# Side-chain changes in a minibinder against glucose-6-phosphate isomerase

The target is a bacterial glucose-6-phosphate isomerase, possibly a single domain of the enzyme. The site is made mostly of loops, with a short helical stretch.

Target sequence: MDINLKNLTPDIRYLDDMKKVCYDQEWFASAENFELYFMYRGIEKKNGIRYDITVIPANMLGNEFVKTKGHYHIGKYQEVYTVLEGQAIYLMQKKKIDDEIEDIYVVKAKKGDVVVIPSDYGHITINPSSIEDLKMANWIDSDCKSDYSLFEKFQGACYYYLATENGASWVKNEHYKNIPDLRFEEPLKEVPKDLDFLKAS

Starting minibinder, 81 residues: SYEEILAAFQELFDIVARHVANTEPLRELREKIIAGGFTDYIVIQFQRVLIKAGGMTPEEIQEAMERFRALLRELRREAER

Here is the predicted structure of the unmutated complex.
Amino acid sequence: MDINLKNLTPDIRYLDDMKKVCYDQEWFASAENFELYFMYRGIEKKNGIRYDITVIPANMLGNEFVKTKGHYHIGKYQEVYTVLEGQAIYLMQKKKIDDEIEDIYVVKAKKGDVVVIPSDYGHITINPSSIEDLKMANWIDSDCKSDYSLFEKFQGACYYYLATENGASWVKNEHYKNIPDLRFEEPLKEVPKDLDFLKAS
Amino acid sequence: SYEEILAAFQELFDIVARHVANTEPLRELREKIIAGGFTDYIVIQFQRVLIKAGGMTPEEIQEAMERFRALLRELRREAER
Repeated sequence: MDINLKNLTPDIRYLDDMKKVCYDQEWFASAENFELYFMYRGIEKKNGIRYDITVIPANMLGNEFVKTKGHYHIGKYQEVYTVLEGQAIYLMQKKKIDDEIEDIYVVKAKKGDVVVIPSDYGHITINPSSIEDLKMANWIDSDCKSDYSLFEKFQGACYYYLATENGASWVKNEHYKNIPDLRFEEPLKEVPKDLDFLKAS
Repeated sequence: SYEEILAAFQELFDIVARHVANTEPLRELREKIIAGGFTDYIVIQFQRVLIKAGGMTPEEIQEAMERFRALLRELRREAER
């Protein structure tokens, strides 16, 4: 369903808000602030589940593909994403203790694909295109709150996605210890009919 | 057309060239684009040139980057025909 965003006011993530999670700190120090991505929260709410849209225009953070800041859900809340336009990479990481990661996986998604965020995983969304905008939607319990502190403490997710002369590359974030190798999982092809699992148990 | 897209790239590069002391990076980028070699790395190099020029506001840099990306999208569409 296409929703006209023209008359809606988004929450705006500014580049300056990303300082603590970016790979290329030298680039960041010289970069001027600007509007990085746009979050239209609560466009619709039904049975305590809100529907949001996020627009992540194509951009590069130095040599790193643009990404969301990253957070863990406070409480046992899951989330469902779907790609409306462009393509996304969803990285899910489960913390163990402090700087150690218990599990990590990536789901590559194109228009129409669906990705479920498990409750104990922190996550980021990456726009893997330097020229095509990403538009995605999500469903989440309207009471769910976000904890950005771990991502800020360790300078982002446990992997960075970088553009190089030879293509895109995954690089481990050495602020974490004992990072597992990446594994890839397939997206779902449709939104689950029953979204009651998004409510906290 | 392909010719119209290349002319638009040249016009954008000519505007930027008036603000930079060293135009060699722009020439190298243009040659890579003409050879059909778009990469995400070319987008990064163009942004670096704009930042180093020092004569553009952040808003002007963002506008130029969006124009550059739009031209790359058009070039990709023409190449897929």

The site's loops lie around target residues A58–F65, P128–E132 and T164–G167, and its helix carries W27 and S30. The binder faces this surface mainly with helices 3 and 4. All structures and effects on binding described here are computed rather than measured. Each variant is made from the running best, initially the starting design, and compared with it.

## 1. I44L

The change I44L, in binder helix 3, ranks lower than the starting design. Isoleucine rests against target M60 and N63, whereas the leucine variant cannot be placed on the target with confidence. The two side chains are isomers, so shape may matter in this background. I44 stays.

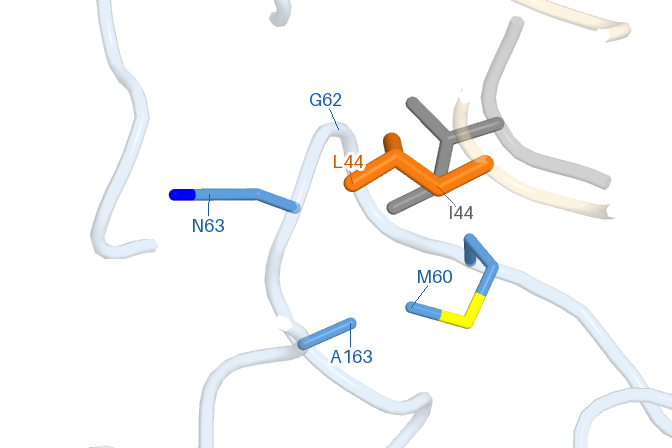
Binder change I44L beside target M60, G62, N63 and A163, with the old side chain gray, the new one orange and target residues blue. Here and below, any dashes link polar atoms that lie close in one sampled model; the discussion ignores those that don't recur across predictions.

## 2. R76M

R76M, in helix 4, comes out behind in the prediction and is dropped. Arginine lies against target I131, and with methionine no reliable pose emerges. Methionine could offer similar nonpolar contact, so the lost charge may matter, although the contacts do not show how.

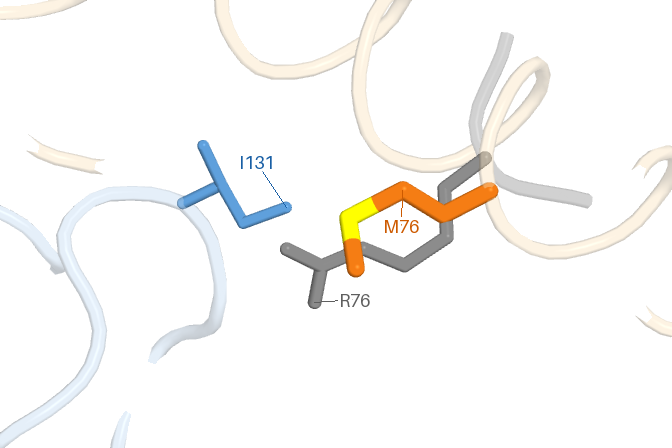
Binder change R76M beside target I131.

## 3. F38D

F38D, in the loop before helix 3, ranks far higher and becomes the running best. Phenylalanine leans on target I131, while aspartate only grazes a different target loop at T164, E165 and G167. Such faint contacts hardly explain so large a gain. Removing the bulky ring may let the neighboring helix seat better.

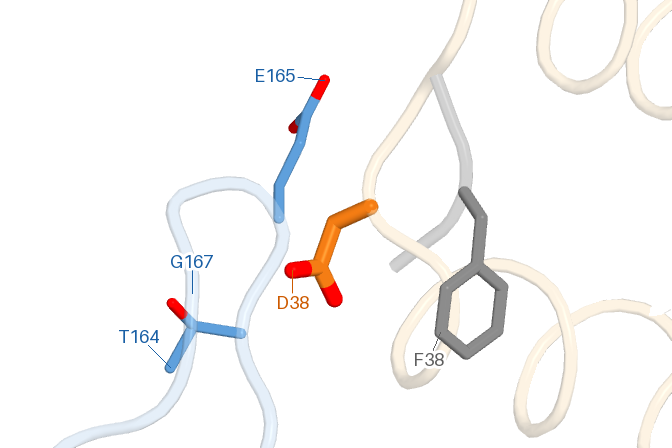
Binder change F38D near target T164, E165 and G167, with the old binder laid onto the new pose.

## 4. D38Y

At the same loop position, D38Y is predicted to weaken binding greatly, so D38 is kept. Tyrosine makes real contact with target G167, where aspartate merely brushes the loop. Both aromatic residues fare poorly here, which suggests that small size or negative charge counts for more than added contact.

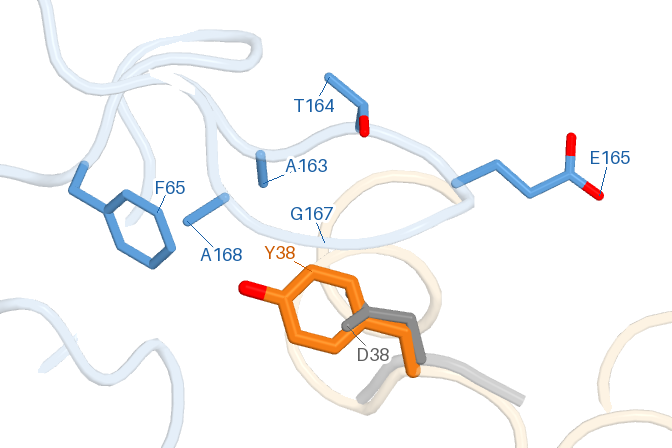
Binder change D38Y among target F65, A163, T164, E165, G167 and A168.

## 5. I51R

I51R, in helix 3, comes out ahead in the prediction and joins D38 in the running best. Isoleucine scarcely reaches target W27. Arginine lies against target W27 and A31, and hydrogen-bonds to the backbones of W27 and S30 and to the S30 side chain. A long side chain with a polar tip plausibly suits this patch better than a branched hydrophobic one.

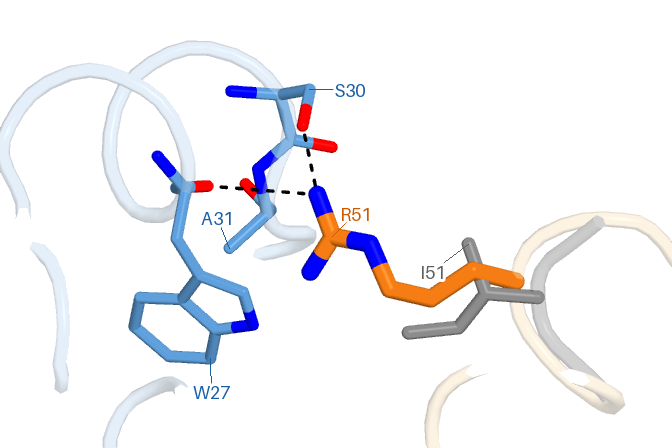
Binder change I51R beside target W27, S30 and A31.

## 6. R69D

R69D, in helix 4, is far inferior by the score and is discarded. In the running best, arginine contacts target A58 and I131 and hydrogen-bonds to N59 and the backbones of A58 and S130. The aspartate variant has no dependable placement. A short, negative side chain presumably lacks both the reach and the donor groups to bridge these loops.

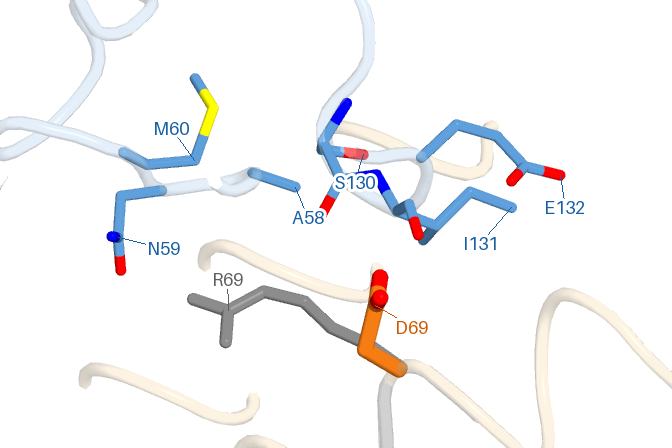
Binder change R69D, laid onto the earlier design's pose, near target A58–M60 and S130–E132.

## 7. D40T

D40T, early in helix 3, ranks about level with the running best, which retains D40. Aspartate sits against target F65 and S130, hydrogen-bonding to the serine's side chain and backbone. Threonine keeps the packing and the side-chain bond and adds contact with target M60, but neither it nor binder R69 now bonds to the S130 backbone. The extra packing may offset those losses.

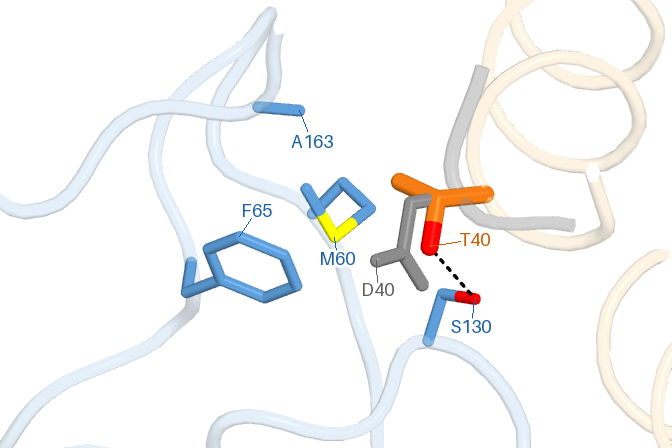
Binder change D40T among target M60, F65, S130 and A163.

## 8. I15A

The prediction is essentially unchanged by I15A, in helix 1, and the change is not carried forward. Neither side chain touches the target consistently, which probably explains the indifference.

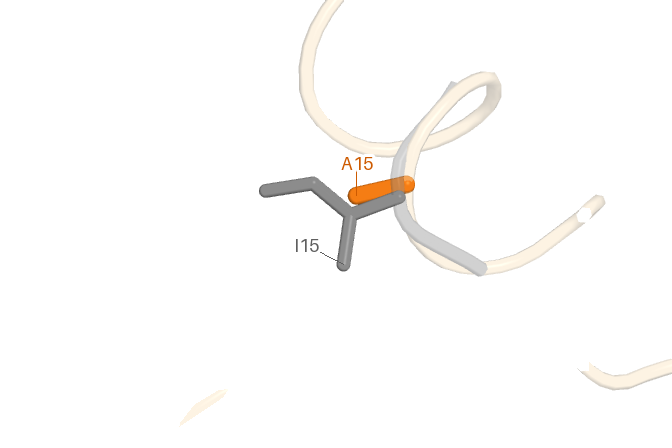
Binder change I15A, with no target residue close enough to be drawn.

## 9. Y41F

Y41F, in helix 3, is comparable by the score, and Y41 remains. Tyrosine lies along target T164 and E165, and phenylalanine along E165 alone. Elsewhere, binder D40 loses its bond to the target S130 backbone, and binder E66 approaches the like-charged target D133. These shifts carry little net cost, suggesting that the ring's hydroxyl is dispensable.

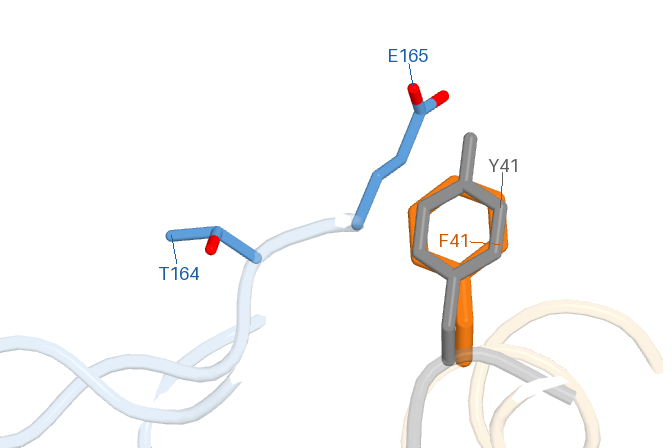
Binder change Y41F beside target T164 and E165.

## 10. R73W

With R73W, in helix 4, the design falls far behind in the prediction, so R73 stays. Arginine hydrogen-bonds to the target I131 backbone and contacts I131 and E132, while tryptophan keeps only the packing against I131. Binder P58 now meets target E32, but binder R51 loses target A31 and its bond to the S30 backbone. The rigid indole may both sacrifice a polar anchor and shift the binder.

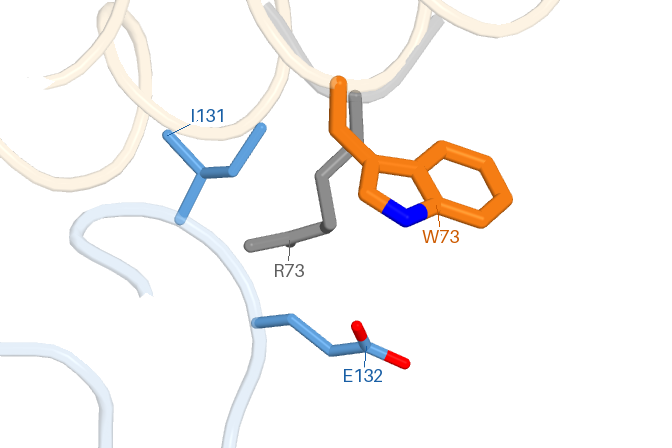
Binder change R73W beside target I131 and E132.

## 11. I44L

I44L, now in a binder carrying D38 and R51, ranks about the same as the running best and is not adopted. Leucine keeps contact with target N63 but loses M60, and binder Q47 moves its hydrogen bond from the backbone of target M60 to that of G62. Binder P58 gains contact with target E32, while binder R51 loses target A31 and the S30 backbone bond. The contrast with variant 1 suggests that tolerance for leucine depends on the rest of the interface.

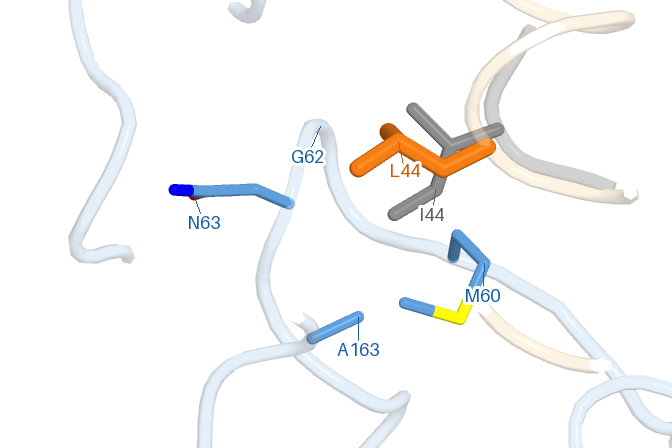
Binder change I44L near target M60, G62, N63 and A163.

## 12. D40E

D40E is predicted to weaken binding sharply and is set aside. Aspartate fits against target F65 and S130, but the glutamate variant's position on the target is uncertain. Since the charge is unchanged, the extra methylene probably pushes the carboxylate beyond where it can bond to S130.

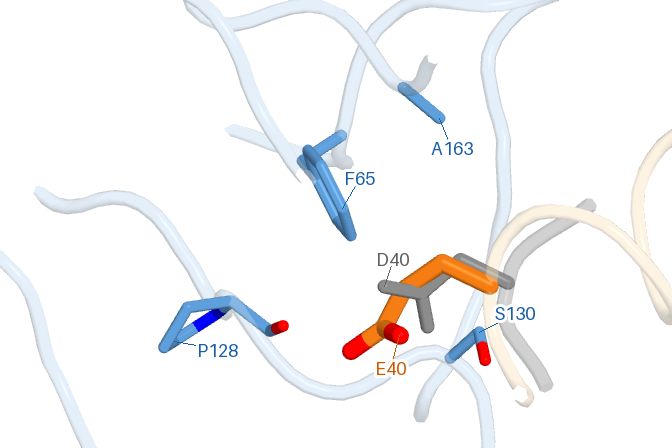
Binder change D40E among target F65, P128, S130 and A163.

## 13. R69V

R69V ranks lower, leaving R69 in place. Valine still touches target I131 but gives up A58 and all of arginine's hydrogen bonds. Binder R73 trades its contact with target E132 for a salt bridge to D133, and binder Q47 loses its bond to the target M60 backbone. Nonpolar contact alone appears to be an incomplete substitute for arginine's link between the loops.

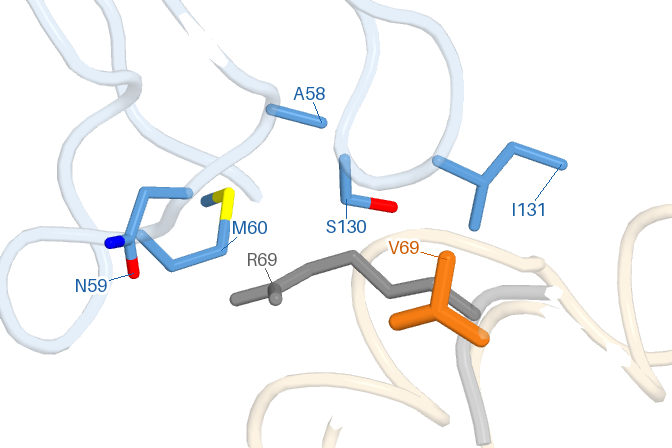
Binder change R69V near target A58, N59, M60, S130 and I131.

## 14. D40V

D40V comes out far behind in the prediction and is not kept. Valine contacts target M60, F65 and S130 but forms none of aspartate's hydrogen bonds. Binder I44 also loses target N63, and binder R51 and R69 lose their bonds to the backbones of target W27 and S130, respectively. Threonine has nearly the same shape and is tolerated, which points to the hydrogen bond with the S130 side chain as the important feature.

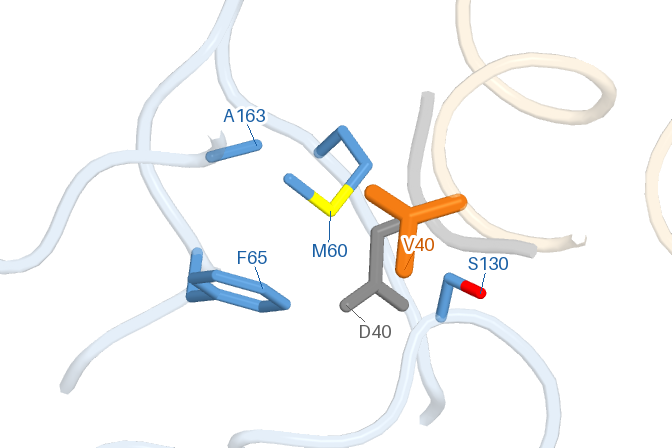
Binder change D40V among target M60, F65, S130 and A163.

## 15. R51A

R51A makes little difference to the ranking, and the running best keeps R51. Alanine has no lasting contact with the target, so the interactions with target W27, S30 and A31 vanish at little cost. The gain in variant 5 may therefore owe as much to removing isoleucine as to arginine's hydrogen bonds.

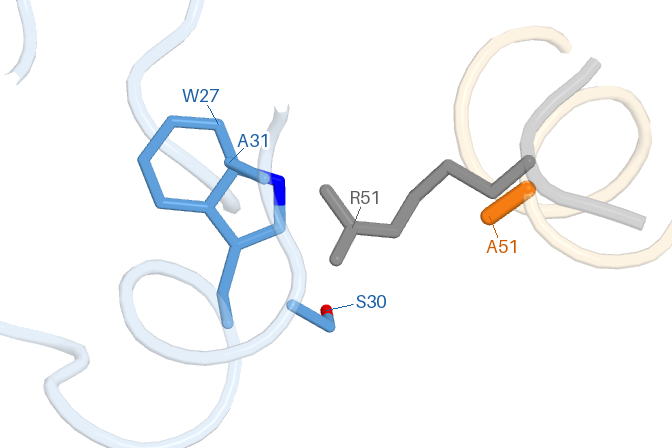
Binder change R51A beside target W27, S30 and A31.

## 16. I44V

I44V is predicted to strengthen binding and enters the running best. Valine rests against target M60 and N63 just as isoleucine does, so the contacts do not explain the gain. It keeps the β-branch that leucine lacks and is one carbon smaller, which may fit this loop more comfortably.

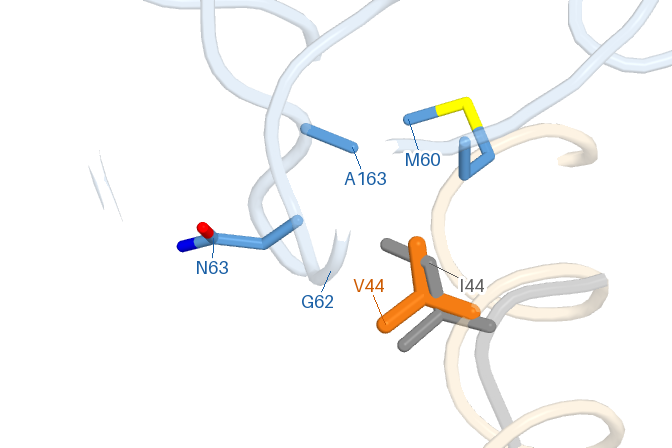
Binder change I44V near target M60, G62, N63 and A163.

## The best design and what the target favors

The best design overall is F38D+I44V+I51R. It ranks far higher than the start, and its interface is predicted with confidence.

Final sequence: SYEEILAAFQELFDIVARHVANTEPLRELREKIIAGGDTDYIVVQFQRVLRKAGGMTPEEIQEAMERFRALLRELRREAER

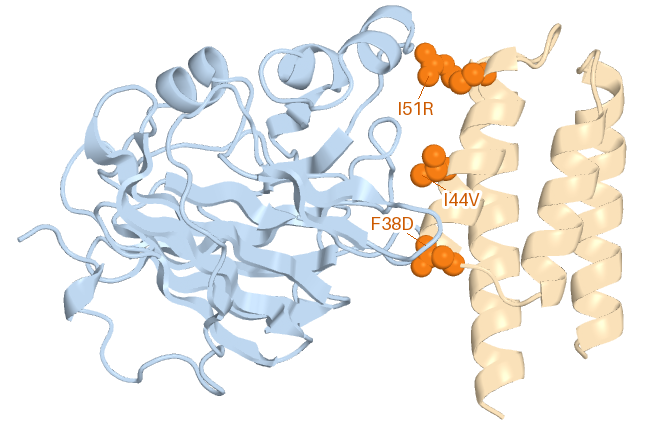
The whole final complex, with the target pale blue, the binder pale orange and the side chains of F38D+I44V+I51R as orange spheres.

The predictions favor a binder anchored by hydrogen bonds to the target loop around S130 and I131. Binder position 40 does best with a short side chain that can bond to target S130: aspartate or threonine serves, while glutamate and valine fare far worse. Arginine is favored at binder positions 69 and 73, where it combines packing against target I131 with bonds to the target backbone. Aspartate or valine at 69 and tryptophan at 73 are best avoided. Arginine also outranks methionine at 76 in the starting design, although it is not among the final contacts.

Around this core, the predictions prefer aspartate to an aromatic ring at binder position 38, and a compact valine at 44 against target M60 and N63. Binder position 41 accepts tyrosine or phenylalanine, and 51 accepts arginine or alanine, with isoleucine ranking below arginine. Binder T39, V43, Q47 and L72 complete the modelled interface, but their preferences are untested. Overall, the predictions favor preserving the central polar anchors and limiting the bulk beside them.